Client: The target is a CutA1 divalent ion tolerance family protein from Neoehrlichia.

Target sequence: MKDNLVLIYTTISNNEDAYHIVNILLQEKLVICANIFHSITSMYYWENTIQNNKECVIIMKTSKYLYKKALQKIKNIHPYKIPLITTIHPDKTNNEFLHWMNSYFTQQHYSNKK

Starting nanobody, numbered sequentially: QVQLQESGGGLEQPGGSLRLSCATSGVNLNRFNVGWYRQAPGKQRELVATFRNTGSTKYADFVEGRFTISRDNAKNTVYLQMNGLRPEDTAVYYCHAEQKIRGGGGSDHYWGQGTQVTVSS

This is the structural model for those sequences.
Amino acid sequence: MKDNLVLIYTTISNNEDAYHIVNILLQEKLVICANIFHSITSMYYWENTIQNNKECVIIMKTSKYLYKKALQKIKNIHPYKIPLITTIHPDKTNNEFLHWMNSYFTQQHYSNKK
Amino acid sequence: QVQLQESGGGLEQPGGSLRLSCATSGVNLNRFNVGWYRQAPGKQRELVATFRNTGSTKYADFVEGRFTISRDNAKNTVYLQMNGLRPEDTAVYYCHAEQKIRGGGGSDHYWGQGTQVTVSS
């Protein structure tokens, strides 16, 4: 059985774009926190060769009740024509984090319904 | 389909002003970089100003604070307010839109047909 935590994974070209997405999702209370991994190497096949480039990875943390709204928001602002935006559903997460996250979103989501 | 249509070019005297407009269709201004390039005869096309998907702006050094790029999302239009015009600003001005395809692949680039700006000497 999956727990209430959902991670959202996406990649993006640079720091400015990464901070932009994360700031918006945090401001709209669609995620509780995020990790940004700067300057990762992405490898791919393009024009008959294996190429690589630098990107950022963003991992955002949200609930099973909010992740669909968060995905839709990311889709609307992600600058790539063909972005990867996917969810990871953990098997188990420590109870202290789940309690904190559920309390945060329950208070914010229900009391500030907009 | 992305379409870019410039307007607002014309003939002006040194020190004068013009406002260029780029009407866009098929462009989401929150996901595209949209801006202006110019090309004088016999010269390479060069960046003038860009409005990034993030809302930040960038200007070429030669602008020297004389031009301002802005956008109106409700009208899907990007503007270049050109003040303090000089004869060296004479060029065809092109609206340009860019969207990155994916991580590290190319970008799609779109160009308008251009609008002539002429500043008399």
């Amino acid at each position: 059985m999956k727990d209430n935590l959902v991670l959202i994974y996406t990649t993006i070209s640079n720091n400015e774009d990464a901070y932009h997405i994360v700031n918006i999702l945090l401001q709209e209370k669609l995620v509780i926190c995020a990790n940004i991994f700067h300057s990762i190497t992405s490898m791919y096949y393009w024009e008959n060769t294996i190429q690589n480039n630098k990107e950022c990875v963003i991992i955002m943390k949200t609930s099973k009740y909010l992740y669909k709204k968060a995905l839709q928001k990311i889709k609307n602002i992600h600058p790539y024509k063909i972005p990867l935006i996917t969810t990871i559903h953990p098997d188990k997460t420590n109870n202290e984090f789940l309690h904190w996250m559920n309390s945060y979103f329950t208070q914010q989501h229900y009391s500030n319904k907009k | 389909q992305v379409q870019l249509q410039e307007s607002g070019g014309g003939l002006e005297q040194p020190g004068g002003s013009l406002r260029l407009s780029c009407a866009t269709s098929g462009v989401n201004l929150n996901r595209f970089n949209v801006g202006w390039y110019r090309q004088a005869p016999g010269k390479q096309r060069e960046l003038v100003a860009t409005f990034r998907n993030t809302g930040s702006t960038k200007y070429a050094d030669f602008v020297e604070g004389r031009f301002t790029i802005s956008r109106d999302n409700a009208k899907n239009t990007v503007y270049l307010q050109m003040n303090g015009l000089r004869p060296e600003d004479t060029a065809v001005y092109y609206c340009h839109a860019e969207q990155k395809i994916r991580g590290g692949g190319g970008s799609d680039h779109y160009w308008g047909q251009g609008t002539q700006v002429t500043v008399s000497s």

Consultant: All structures and outcomes here come from comparing computed models, not from measurements.

Client: Round 1 makes G105->I in the binder's CDR3, where the glycine only grazes target Y44. What happens?

Consultant: It is predicted to be tolerated, without a gain, so the start remains the running best. I105 rests on target W46, while binder I101 and R102 gain packing on target I82 and Y80, respectively. Extra contact alone evidently need not help.

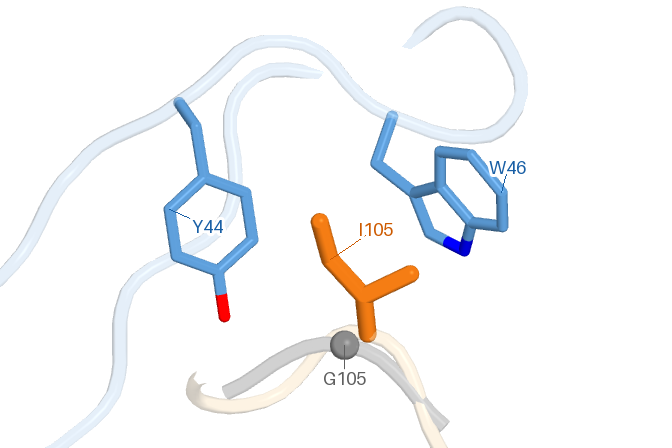
G105->I, with the old residue in gray, the new one in orange and target Y44 and W46 in blue. In every panel, a dashed line is a polar contact in that particular model; only those that persist from model to model count as bonds in the text.

Client: Round 2 tries G103->K. This CDR3 glycine lightly touches target Y44, E55 and Y80.

Consultant: The modelled interaction gets weaker. The lysine lies against those residues and target S42, so its contacts don't explain the decline. Lost glycine flexibility is one possibility.

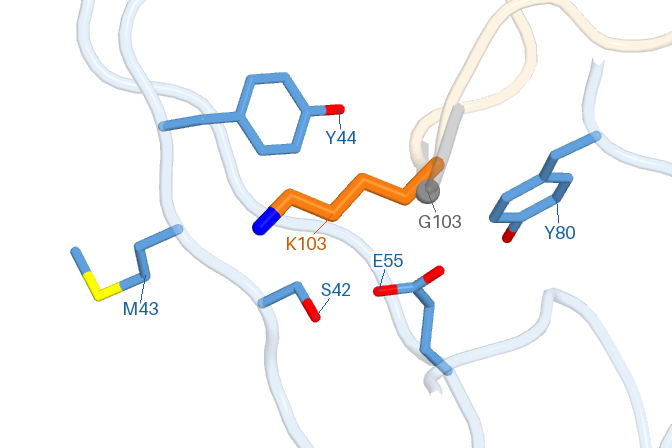
G103->K beside target S42, Y44, E55 and Y80.

Client: What about R52->Y in round 3? The CDR2 arginine forms a salt bridge with target E16.

Consultant: Predicted affinity is lower, and the binder cannot be placed reliably. Tyrosine has no positive charge to pair with the glutamate, which is the likely cost.

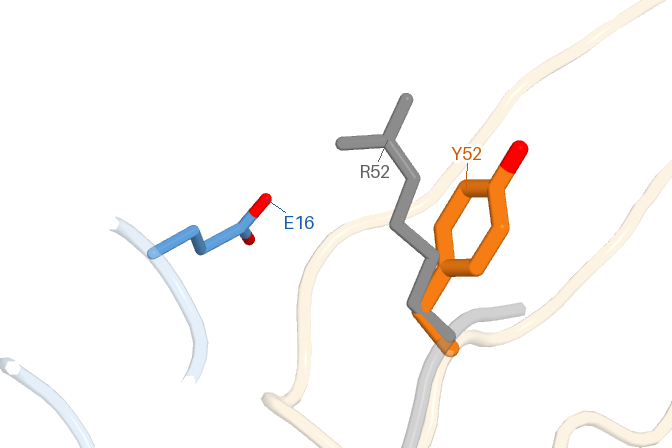
R52->Y near target E16.

Client: Round 4 is R102->D/G104->D in CDR3. The arginine leans on target W46, and the glycine brushes target Y44 and N53.

Consultant: The pair is predicted to be severely damaging. No dependable binding arrangement emerges. Two carboxylates may suit this largely aromatic surface poorly, but their effects cannot be separated.

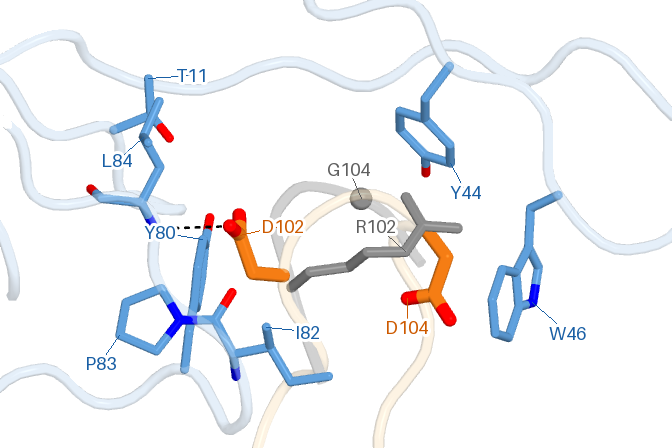
R102->D/G104->D with target Y44, W46, Y80 and I82.

Client: Round 5 combines N53->F/K100->Q/G103->K. Binder N53, in CDR2, hydrogen-bonds to target D17. In CDR3, K100 packs against target S13 and Y80 and pairs backbones with target K81, while G103 has only its light contacts.

Consultant: This ranks higher and becomes the running best. F53 covers target D17, H20 and P79. Q100 hydrogen-bonds to target S13 and keeps the other contacts, and K103 lies against target N53 and E55. Binder R31 and I101 gain packing on target H78 and I82, respectively, while binder T54 loses its packing on target E16.

A phenyl ring plausibly suits the histidine and proline rings, but no mutation can take individual credit. Since G103->K alone ranks lower, its companions may either outweigh it or change how it sits.

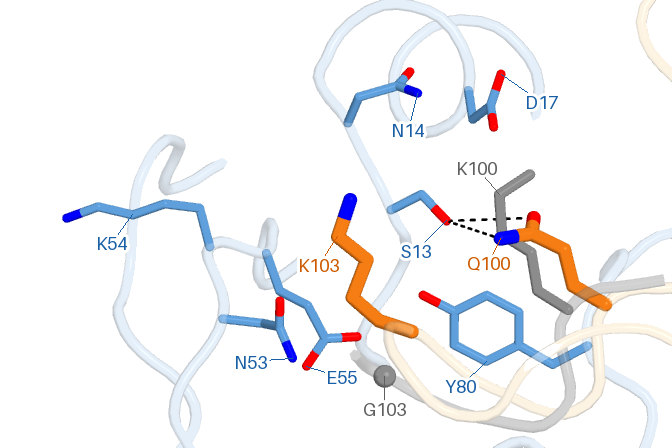
K100->Q/G103->K among target S13, N53, E55 and Y80.

Client: Round 6 applies R52->I/D108->N to that design. R52 now forms its salt bridge with target D17, and D108 in CDR3 has one with target K81.

Consultant: Predicted affinity is much lower. I52 finds no lasting contact, and N108 hardly reaches target K81. Removing both charge pairs probably explains the drop, though the share of each is unknown.

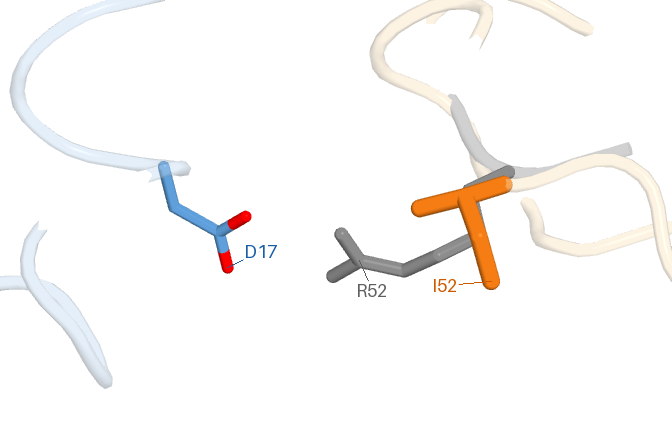
R52->I near target D17.

Client: In round 7, R102->E reverses the charge of a residue now loosely touching target Y44, W46, Y80 and I82. How does it fare?

Consultant: It ranks about level and is not kept. E102 settles against target Y80, binder Q100 against target P79, and binder K103 against target Y44. However, binder Q99 and I101 lose their hydrogen bonds to the target backbone at P79, K81 and I82. The gains and losses may cancel.

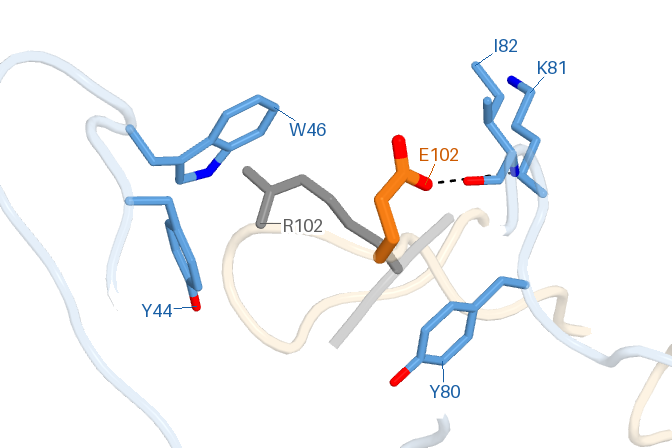
R102->E with target Y44, W46, Y80, K81 and I82.

Client: Round 8 is F53->K/D108->N, changing the ring that sits on target D17, H20 and P79 and the aspartate paired with target K81.

Consultant: Together they are predicted to weaken binding sharply, and the binder's placement becomes uncertain. Lysine might seem a good partner for target D17, but any such attraction apparently fails to offset losing the ring and the salt bridge.

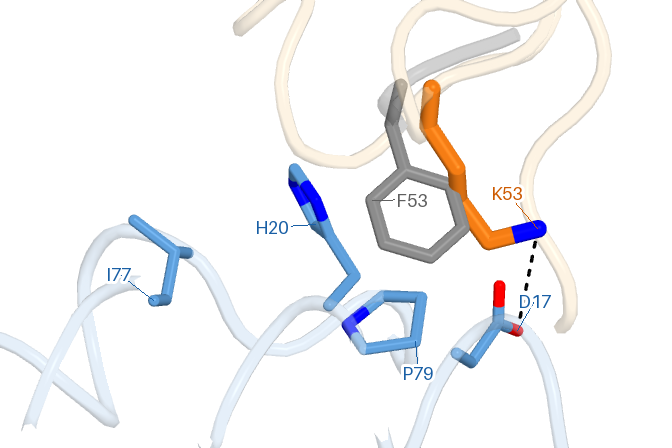
F53->K near target D17, H20, I77 and P79.

Client: Round 9 tries F53->Y/K103->F/G104->N. F53 has those same contacts, K103 lies on target N53 and E55, and G104 skims target Y44 and N53.

Consultant: The variant ranks lower. Y53 keeps the ring's packing and adds a hydrogen bond to target D17. F103 and N104 both meet target Y44, and the F103 backbone bonds to target N53. Elsewhere, binder N28 and Q100 lose hydrogen bonds to target N76 and S13, respectively, and binder R31 stops packing on target H78. These scattered losses suggest a shift in the overall fit.

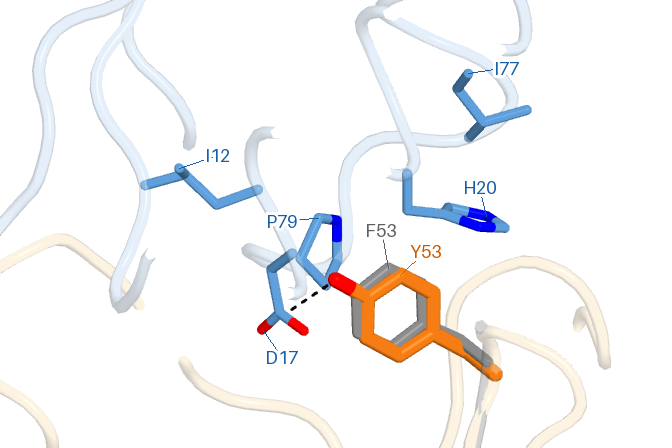
F53->Y beside target D17, H20, I77 and P79.

Client: And N33->D/T54->N in round 10? N33 in CDR1 has no stable target contact, and T54 in CDR2 rests on target H20.

Consultant: The modelled interaction gets stronger, and both mutations join the running best. Binder N54 still rests on target H20 and also hydrogen-bonds to target E16 and D17, while D33 has no stable contact either. An amide donating to this acidic helix is the likelier explanation, although neither mutation appears alone.

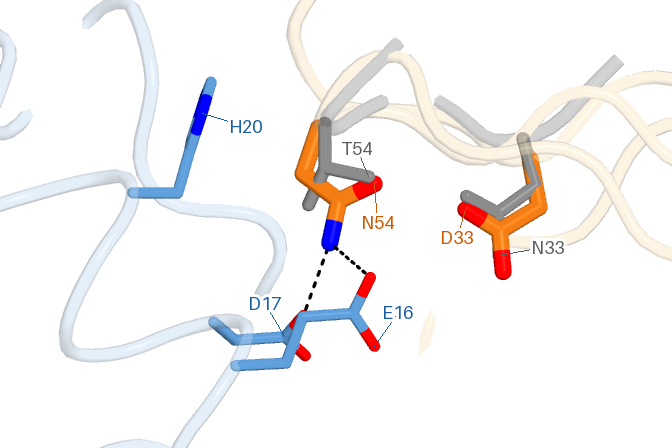
N33->D/T54->N with target E16, D17 and H20.

Client: Round 11 makes F53->W/Q100->G/R102->M. F53 covers target D17, H20 and P79, Q100 engages target S13, Y80 and K81, and R102 remains loosely placed by target Y44, W46, Y80 and I82.

Consultant: This ranks far lower, with no trustworthy model of the complex. Tryptophan may be too bulky, and glycine may loosen the stretch that pairs with the target backbone, but the cause is unresolved.

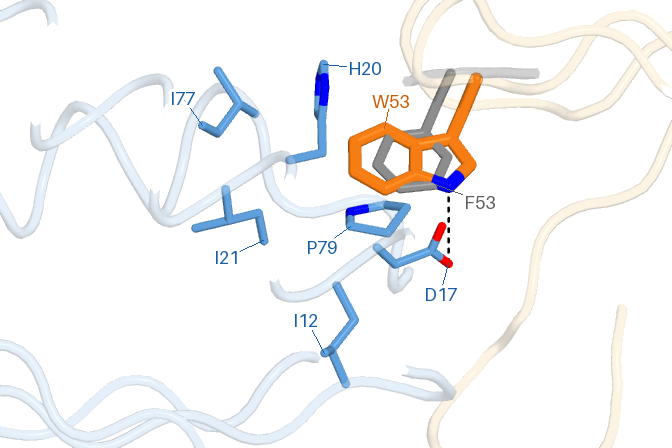
F53->W among target D17, H20, I21, I77 and P79.

Client: Round 12 is N28->H/R102->L/K103->F. N28 in CDR1 hydrogen-bonds to the backbone of target N76, and R102 has its glancing contacts. K103 lies on target N53 and E55 and now bonds to the backbone of target K54.

Consultant: The combination is predicted to be damaging. H28 has no steady partner. L102 packs against target I82, while binder I101 loses that packing. F103 rests on target Y44 and bonds to it through its own backbone. The new hydrophobic contacts seem not to repay the lost polar ones.

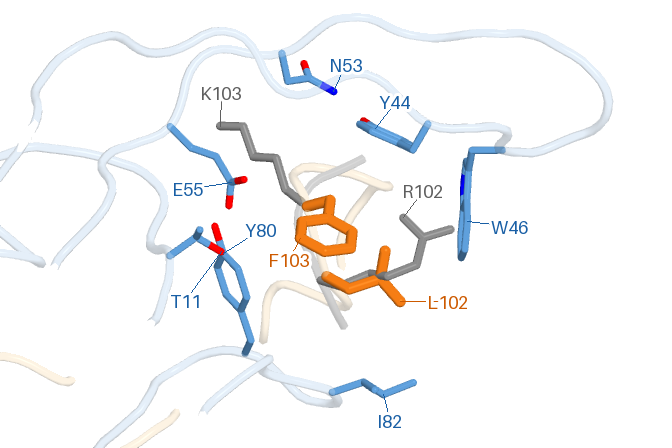
R102->L/K103->F with target Y44, N53, E55 and I82.

Client: Round 13 pairs F53->Y/K103->P. The ring again starts on target D17, H20 and P79, and the lysine on target N53, K54 and E55.

Consultant: The modelled interaction gets much weaker. Y53 again keeps its packing and bonds to target D17, but P103 merely brushes target Y44, and binder I101 stops packing on target I82. Proline may distort CDR3 besides removing the lysine's contacts. Tyrosine could contribute too, since both variants containing it rank lower.

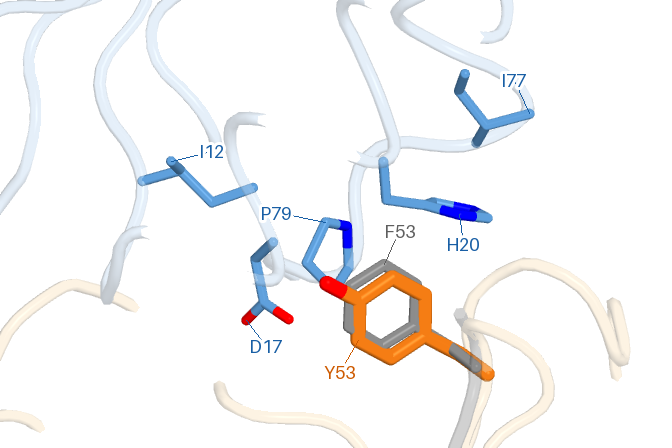
F53->Y with target I12, D17, H20 and P79.

Client: What does K58->E do in round 14? This CDR2 lysine makes no sustained contact with the target.

Consultant: Predicted affinity is essentially unchanged, and the running best keeps its lysine. The glutamate makes no sustained contact either, so charge here probably matters little.

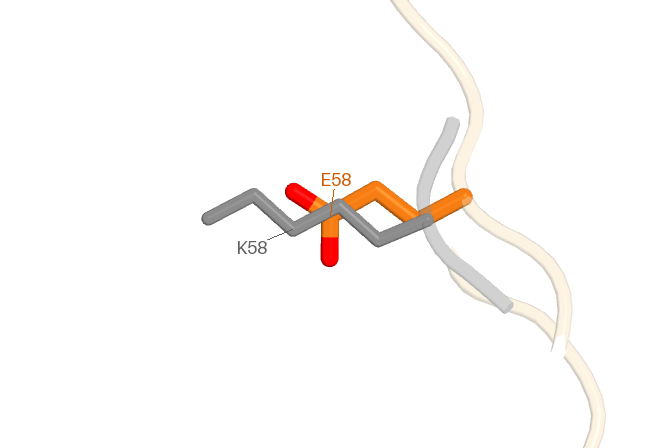
K58->E, with no target residue close enough to draw.

Client: Round 15 tries G105->F, where the glycine now just grazes target W46.

Consultant: It is predicted to be advantageous and is carried forward. F105 lies against target Y44 and W46. Binder R102 also settles onto target Y80 and I82 and hydrogen-bonds to the latter's backbone. This gain belongs to a single mutation. A flat ring may span both target aromatics better than isoleucine does in round 1, although the surrounding binder sequence also differs.

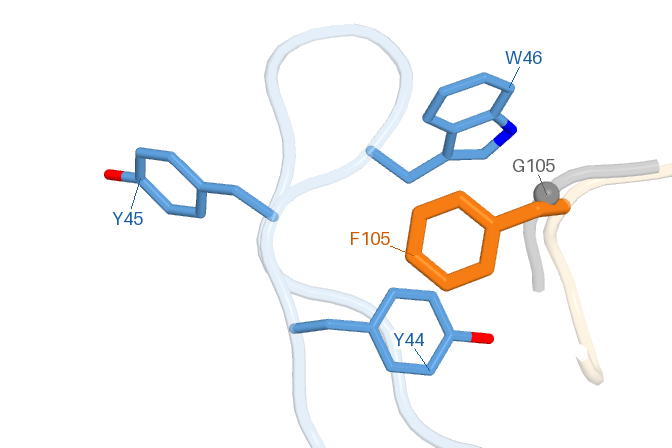
G105->F beside target Y44, Y45 and W46.

Client: Round 16 is R31->E/G104->S/F105->S. R31 in CDR1 hydrogen-bonds to the target backbone at K75, H78 and Y80 and packs along target N76, I77 and H78. G104 skims target Y44, W46, Q51 and N53, and F105 covers the aromatic pair.

Consultant: Predicted affinity is far lower, and the binder has no reliable placement. Glutamate cannot donate hydrogen bonds to backbone carbonyls as arginine can, and serine cannot replace a ring's packing. Either loss, or both, could be responsible.

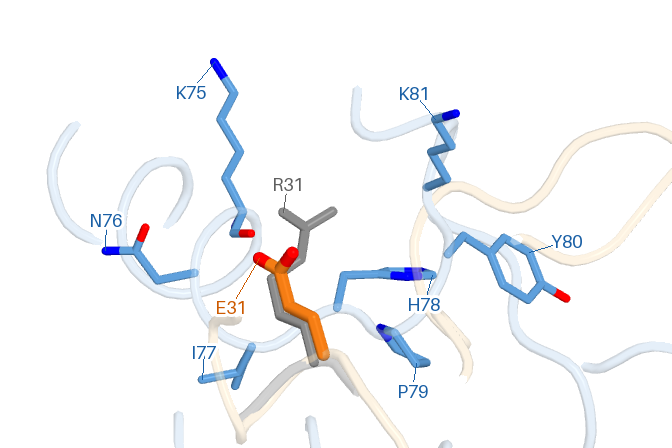
R31->E, laid onto the earlier design's pose, beside target K75 through K81.

Client: Which design is best overall?

Consultant: The one from round 15, carrying N33->D/N53->F/T54->N/K100->Q/G103->K/G105->F. It ranks far higher than the start, and its interface is predicted with confidence.

Final sequence: QVQLQESGGGLEQPGGSLRLSCATSGVNLNRFDVGWYRQAPGKQRELVATFRFNGSTKYADFVEGRFTISRDNAKNTVYLQMNGLRPEDTAVYYCHAEQQIRKGFGSDHYWGQGTQVTVSS

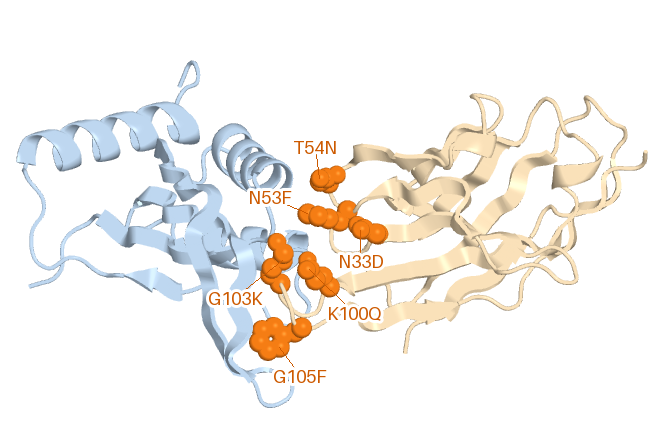
The final complex, with the target pale blue, the binder pale orange and side chains that differ from the start as orange spheres.

Client: So what does this target want from a binder?

Consultant: The predictions favor positive charge and hydrogen-bond donors facing target E16 and D17, supplied by binder R52, N54 and S56, with binder F53 laying its ring on target H20 and P79.

Along target K75 to I82, they favor hydrogen bonds to the backbone, from the side chains of binder N28, R31 and Q99 and the main chain of binder Q100 and I101. Binder R102 packs alongside, and an acid at binder 108 pairs with target K81. Phenylalanine at binder 105, against target Y44 and W46, is the one improvement isolated by a single mutation. Lysine at binder 103 depends on context, ranking lower alone but forming part of the best design.

The predictions argue against replacing binder R52. With less certainty about individual causes, they also disfavor combinations that remove binder R31 or D108, replace F53, put acids at both 102 and 104, or introduce glycine at 100 or proline at 103. Added packing appears most useful when the existing hydrogen bonds and salt bridges survive.